Interviewer: The target is an S24 family peptidase from Neisseriaceae, possibly a single domain of it.

Target sequence: MCNNKGCSKSDDPSGDHIRFERLDVIAALGDGYINNETAEVVDFVHVDKAWAREKLGGNLSRIQVITARGDSMQGTIEDGDVLFVDTSVRSFEGEGVYLLSFADGLKAKRLQASVSGGLLVISDNPLYRTETIENDKLEKLIICGKVRGAWHLSGF

Starting nanobody, numbered sequentially: QVQLVEYGGGSVQAGGYLRLSCVASGSISDFEQVGWYRQAPGKERELVASILSNGSTIYADSVKGRFTISRDNAKNTVYLQMNSLKPEDTAVYYCAALRLSNRIRYYWGQGTQVTVSS

This is the structural model for those sequences.
């Protein structure tokens, strides 16, 4: 029996999906984007439960869904992709794609440990320059979360 | 709903000083980053200084050594002490904050004018 809330025959007849709120927040893939708007729910993203468990892990309550803009991560993240960001990750925990706060806004970049110490900030588009954050400047890096997955639209 | 309000702008001669305040309607300890941005006429908005939740500070190269950002969590206020002001510092100064604790969200103040005359 459905209770009076949270049951709908039209939304998810099989129960195979998880609904995320997509926020009005932009992660830049290139030169900065300053988010001037109050974050609001733009729409909902319905994700297969099996995919969510595999890609997003067990901490689904800390997953936030935002939009990517730009081409600096081309080949990995395309312009317009929906990003699934695990905001429980606030420090470097190994190579991966992270949501970072820079002076010119939120950006998605690959982080990798440098063999000489520090972190490499990598744009997966090879036309963009890799930058190094030295050990004495690591505390100035704001890690907002780790990108666990991206939702592409193809066949346009 | 959090609101940010800037105070302390005004006119000053070169070499002078001003202190800006950004007062939040909620607890500033909930923000990962609170900072000051400025926008001069015809130019893009740029970071001036920010203070992180762990206490670390970030400064634009053009203001290092002259400006100091600090915060008072008990008063929900972030300060920008601006010393040795130059005409190039003339801009509207905005307070902004990033919150990560429930949703990724930016908050912006309305801005306060700073004018530095020769």
């Amino acid at each position: 029996m459905c209770n009076n809330k949270g049951c709908s025959k039209s939304d998810d007849p099989s129960g195979d999906h998880i609904r995320f709120e997509r926020l009005d927040v932009i992660a830049a893939l290139g030169d900065g984007y300053i988010n001037n708007e109050t974050a609001e729910v733009v729409d909902f993203v319905h994700v297969d439960k099996a995919w969510a468990r595999e890609k997003l892990g067990g901490n689904l309550s800390r997953i936030q869904v935002i939009t990517a803009r730009g081409d600096s991560m081309q080949g990995t993240i395309e312009d317009g992709d929906v990003l699934f960001v695990d905001t429980s990750v606030r420090s470097f925990e190994g190579e991966g794609v992270y949501l970072l706060s820079f002076a010119d806004g939120l950006k998605a970049k690959r982080l990798q440990a440098s063999v000489s110490g520090g972190l490499l900030v990598i744009s997966d588009n090879p036309l963009y320059r890799t930058e190094t954050i030295e050990n004495d400047k690591l505390e100035k890096l704001i890690i907002c979360g780790k990108v666990r997955g991206a939702w592409h639209l193809s066949g346009f | 709903q959090v609101q940010l309000v800037e105070y302390g702008g005004g006119s000053v001669q070169a070499g002078g000083y001003l202190r800006l305040s950004c007062v939040a309607s909620g607890s500033i300890s909930d923000f990962e980053q609170v900072g000051w941005y400025r926008q001069a006429p015809g130019k893009e908005r740029e970071l001036v200084a920010s203070i992180l939740s762990n206490g670390s500070t970030i400064y634009a190269d053009s203001v290092k050594g002259r400006f100091t950002i600090s915060r008072d969590n008990a008063k929900n206020t972030v300060y920008l002490q601006m010393n040795s002001l130059k005409p190039e510092d003339t801009a509207v100064y905005y307070c902004a904050a990033l919150r990560l604790s429930n949703r990724i969200r930016y908050y912006w103040g309305q801005g306060t004018q700073v004018t530095v005359s020769s």

Designer: All structures and binding outcomes here are computed, not measured.

Interviewer: How does the nanobody fare with L52I+L98F+L100K+R105Q?

Designer: The calculation strongly disfavors it and finds no reliable pose. In the starting design, our parent, Leu52 rests on the target's Ile142, and Leu100 on its Arg90 and Cys144. Lysine beside Arg90 could be repelled, but no change is tested alone.

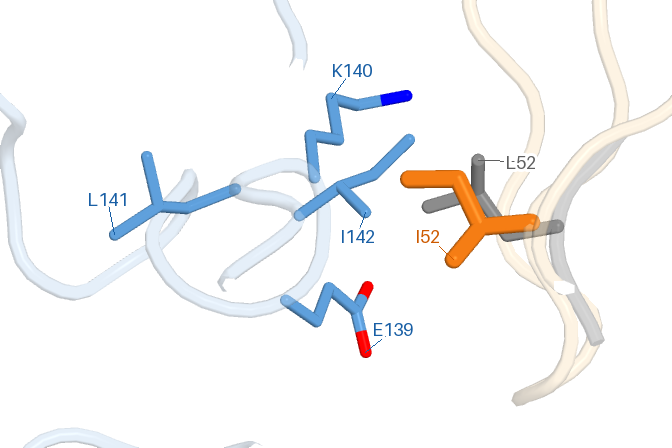
L52I overlaid on the parent's pose near Lys140 and Ile142, with the old side chain gray, the new one orange and target residues blue. Throughout, dashed lines are the polar contacts of just the one model drawn; the text follows the consensus of the predictions, so the two can differ.

Interviewer: And E32N+L100P+N102S+R105W?

Designer: Strongly disfavored, with no dependable pose. Asparagine removes the charge that pairs the binder's Glu32 with the target's Arg90, and proline may distort the CDR3 loop where Leu100's backbone bonds to that arginine.

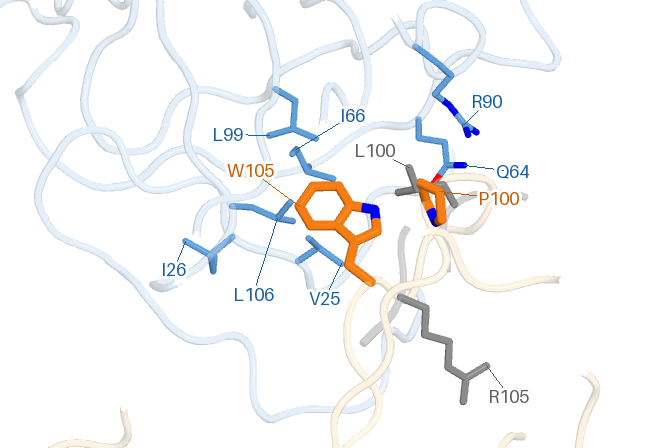
R105W and L100P overlaid on the parent's pose near the target's Val25, Gln64 and Arg90.

Interviewer: What about S56D+T57Y+R103K+Y106L?

Designer: The calculation goes heavily against it and cannot place the binder confidently. The parent's Ser56 and Thr57 make no lasting contact, so suspicion falls on Arg103, paired with the target's Glu21, and Tyr106, lying against its Asn35 and Leu106.

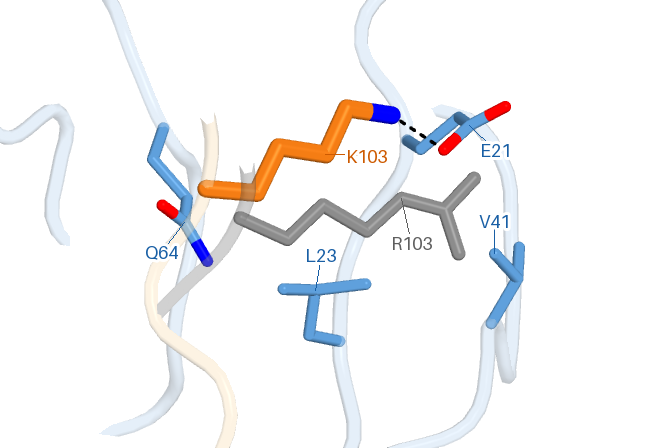
R103K near the target's Glu21, Leu23 and Gln64.

Interviewer: Y106L alone?

Designer: It is disfavored, and the pose is uncertain. In this parent, leucine may not replace the ring's broad contact with the target's Asn35 and Leu106.

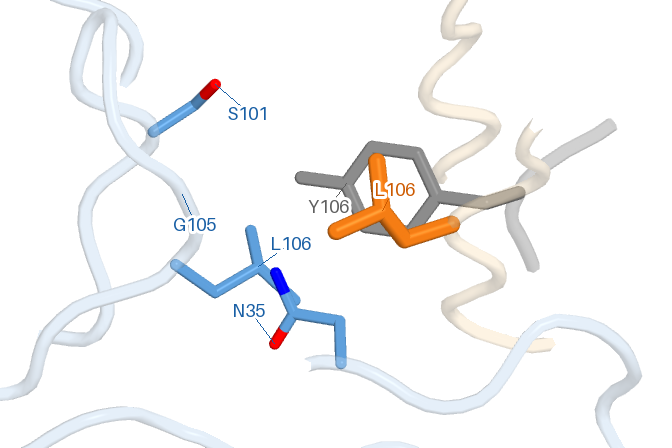
Y106L near the target's Asn35 and Leu106.

Interviewer: What does E32D do?

Designer: The calculation favors it, so it becomes the parent. The shorter acid in CDR1 keeps the salt bridge to the target's Arg90. Binder Ser56 and Tyr106 gain hydrogen bonds to the target backbone at Glu139 and Thr38, suggesting that the nanobody seats a little differently.

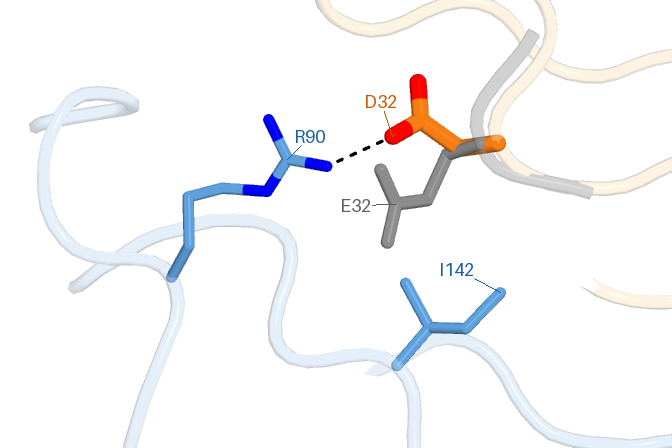
E32D near the target's Arg90 and Ile142.

Interviewer: Next is Q33R+S53A+I58A+Y106L.

Designer: This candidate is favored and carried forward whole. Like the glutamine, Arg33 hydrogen-bonds to the target's Ser101 and touches Ile142, but it also reaches Ser101's backbone, Phe102 and Ala103. Binder Leu106 stays against the target's Asn35, with its backbone bond moving from Thr38 to Ala39. Ala53 makes no steady contact, and Ala58 gives up the target's Lys140. Credit cannot be divided, but Y106L evidently depends on its company.

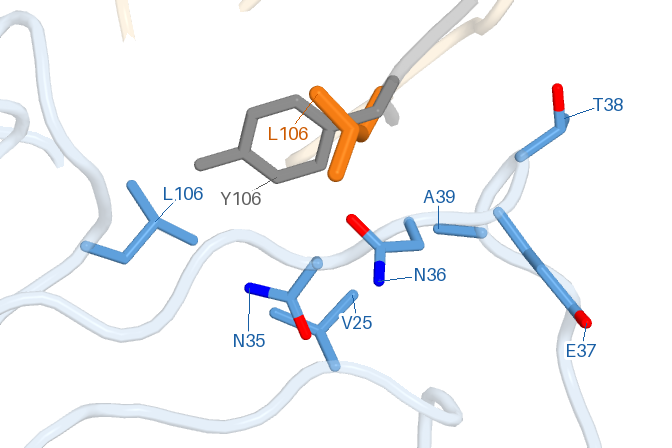
Y106L near the target's Asn35, Thr38 and Ala39.

Interviewer: How about Y107L?

Designer: It is strongly disfavored. The tyrosine only grazes the target's Thr38, and leucine only grazes Glu37, yet the pose shifts and framework residues Tyr37 and Arg45 lose contact with the target's Ile34 and Asn36. Perhaps the ring supports CDR3's shape.

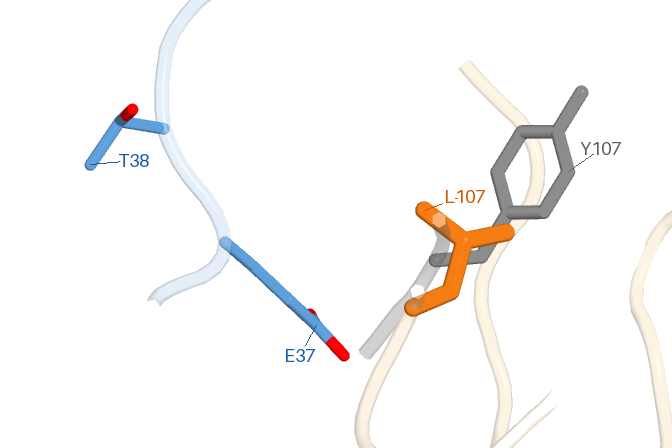
Y107L near the target's Glu37 and Thr38.

Interviewer: And R33I?

Designer: The calculation strongly disfavors that, leaving no trustworthy pose. Isoleucine's side chain cannot hydrogen-bond to the target's Ser101, and probably lacks the reach to cover Phe102 and Ala103.

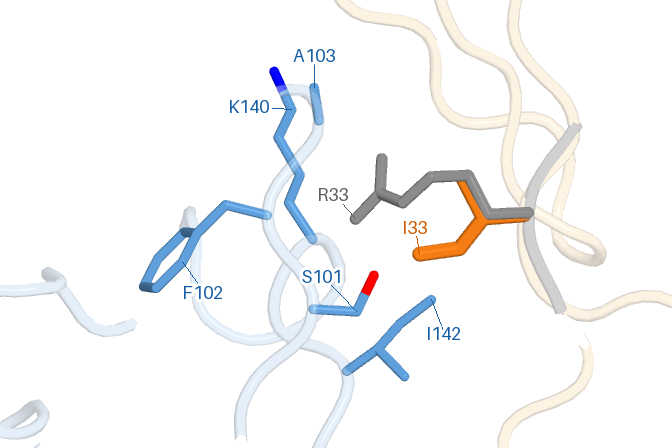
R33I overlaid on the parent's pose near the target's Ser101, Phe102 and Ala103.

Interviewer: What happens with S101Y+R103N+L106Q+Y107A?

Designer: It is heavily disfavored. Binder residue 101 loses its backbone bonds to the target's Arg62 and Arg90, and residue 103 its salt bridge to Glu21. The pose moves, and despite new contacts elsewhere, binder Arg33 lets go of the target's Ser101 and Phe102.

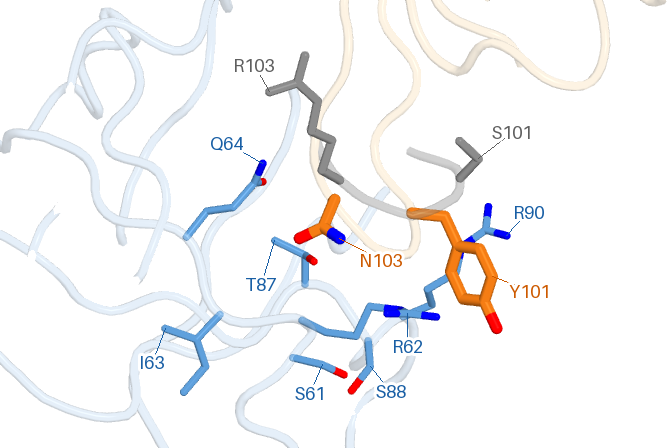
R103N and S101Y near the target's Arg62, Gln64, Thr87 and Arg90.

Interviewer: L106Q by itself?

Designer: Disfavored. Leucine lies against the target's Asn35 and pairs backbones with Ala39, whereas glutamine holds no steady contact. A flexible polar side chain may anchor this stretch less well.

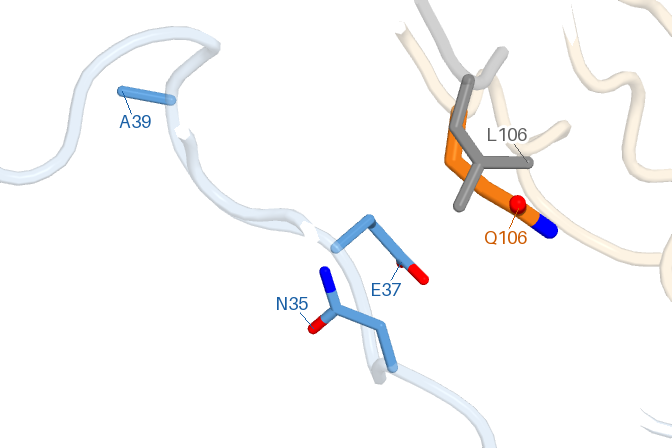
L106Q near the target's Asn35 and Ala39.

Interviewer: Then D32F+L100V+I104V+Y107R?

Designer: The calculation disfavors it by a wide margin, and no pose is convincing. The valines shorten side chains that meet the target's Arg90, Cys144 and Thr87, while the binder also loses its acid at 32 and its ring at 107. Any of these could matter.

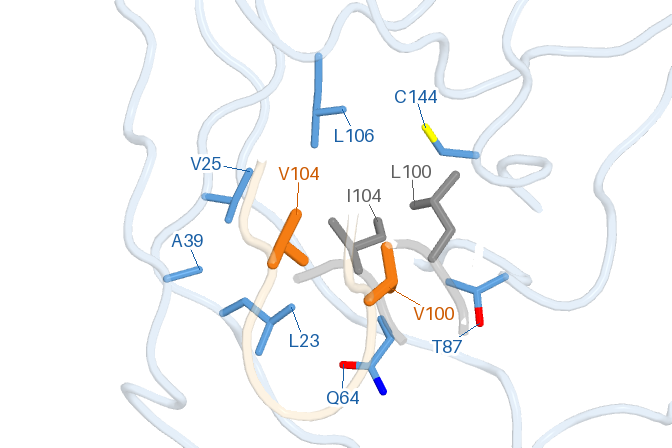
I104V and L100V near the target's Leu23, Thr87 and Cys144.

Interviewer: What about L106I?

Designer: Strongly disfavored. Isoleucine keeps the backbone bond to the target's Ala39 but leaves Asn35 for Val25 and Ala39. Binder Trp108 loses its hydrogen bonds to the target's Asn35 and Thr38, so branching nearer the backbone may disturb the neighboring residues.

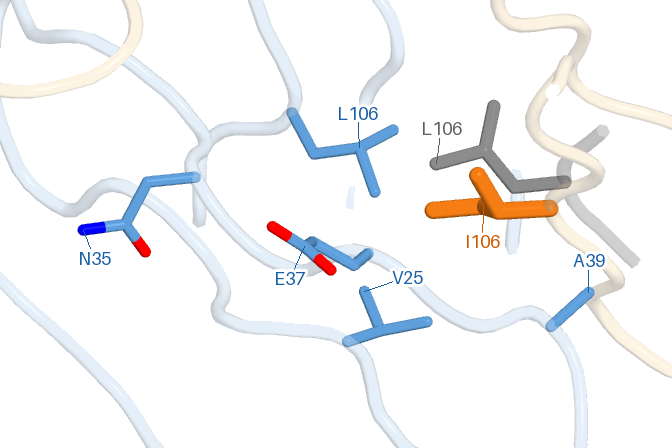
L106I near the target's Val25, Asn35 and Ala39.

Interviewer: And R103G?

Designer: The calculation favors it, making it the parent. Arginine's salt bridge to the target's Glu21 goes, and glycine merely brushes Arg62, Gln64 and Thr87. However, binder Arg105 takes over Glu21. Glycine may let the loop rearrange while preserving the charge pairing.

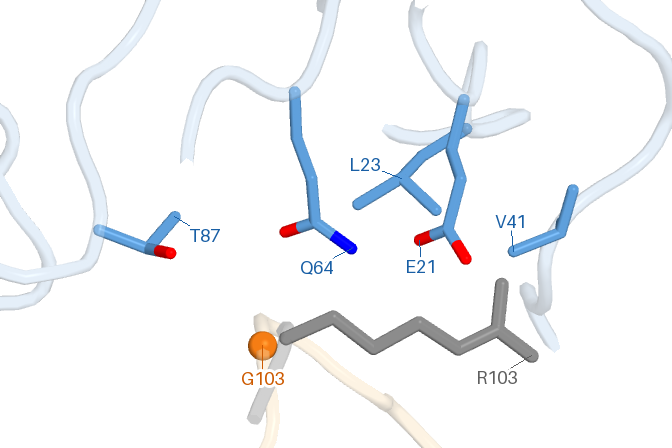
R103G near the target's Glu21, Gln64 and Thr87.

Interviewer: What does T57D do?

Designer: It is neither favored nor disfavored, so the parent stays. Threonine hardly reaches the target's Lys140, and aspartate finds no lasting partner.

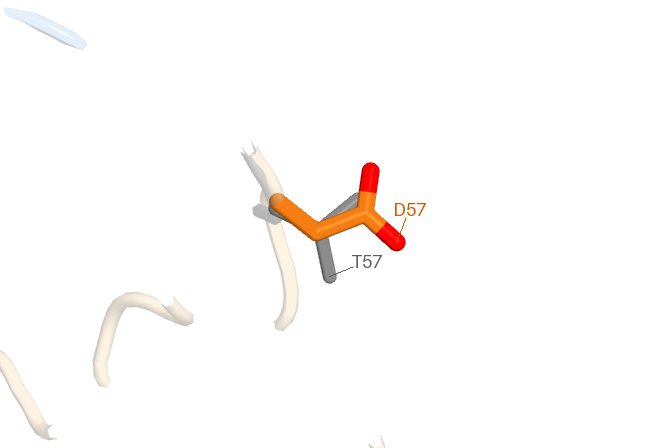
T57D, with no target residue close enough to be drawn.

Interviewer: How does L106Y fare?

Designer: Restoring tyrosine is strongly disfavored. The ring meets the target's Val25 and Ala39 rather than Asn35, the backbone bond to Ala39 disappears, and binder Arg33 loses the target's Ser101 and Phe102. The residue preferred in the starting design apparently fits this arrangement poorly.

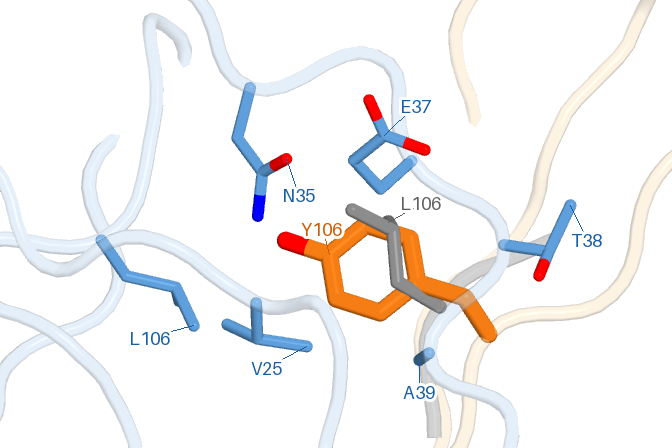
L106Y near the target's Val25, Asn35 and Ala39.

Interviewer: Consider F31L+R33Q+N54T+S101G.

Designer: The calculation weighs heavily against it. Binder Gln33 bonds to the target backbone at Phe102 and Ala103 instead of Ser101, and Thr54 lacks asparagine's bond to Glu139. The salt bridge from binder Asp32 to the target's Arg90 also goes. Binder positions 31 and 101 make little contact either way, though they could affect loop shape.

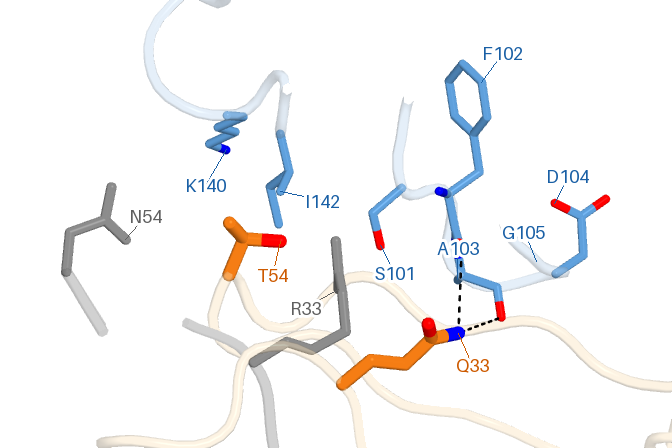
R33Q and N54T near the target's Ser101, Phe102, Ala103 and Ile142.

Interviewer: And L52N+S56N+G103Y+R105N?

Designer: Strongly disfavored, without a reliable pose. Polar asparagine replaces the leucine against the target's Lys140 and Ile142, Ser56 beside Lys140 grows, tyrosine may crowd the loop, and Glu21 on the target loses its charged partner. Their effects cannot be separated.

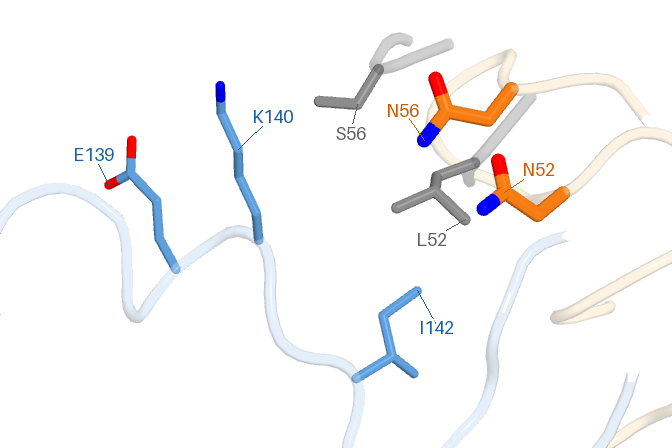
L52N and S56N near the target's Glu139, Lys140 and Ile142.

Interviewer: Which design comes out best overall?

Designer: The one carrying E32D+Q33R+S53A+I58A+R103G+Y106L. The calculation strongly favors it over the start, and its predicted interface is confident.

Final sequence: QVQLVEYGGGSVQAGGYLRLSCVASGSISDFDRVGWYRQAPGKERELVASILANGSTAYADSVKGRFTISRDNAKNTVYLQMNSLKPEDTAVYYCAALRLSNGIRLYWGQGTQVTVSS

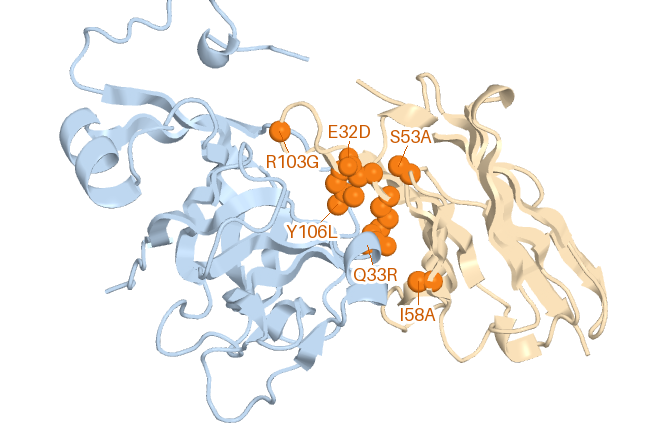
The final complex, with the target pale blue, the binder pale orange and side chains that differ from the start as orange spheres.

Interviewer: What does this target want from a binder?

Designer: The predictions favor aspartate at binder position 32 facing the target's Arg90, and arginine at 33 reaching its Ser101, Phe102 and Ala103. In CDR3, they favor glycine at 103, with Arg105 pairing with the target's Glu21. In this setting they prefer leucine at 106, against the target's Asn35 and bonded to Ala39's backbone.

The model also relies on nonpolar binder side chains: Leu52 on Ile142, Leu100 on Arg90 and Cys144, and Ile104 on Leu23, Thr87 and Cys144. Framework Tyr37, Arg45 and Trp108 hold the target's loop from Ile34 to Thr38. None of these is tested alone.

The predictions argue against isoleucine at binder position 33, and against glutamine, isoleucine or a return to tyrosine at 106. They also favor keeping Tyr107 rather than swapping in leucine, however little it touches the target.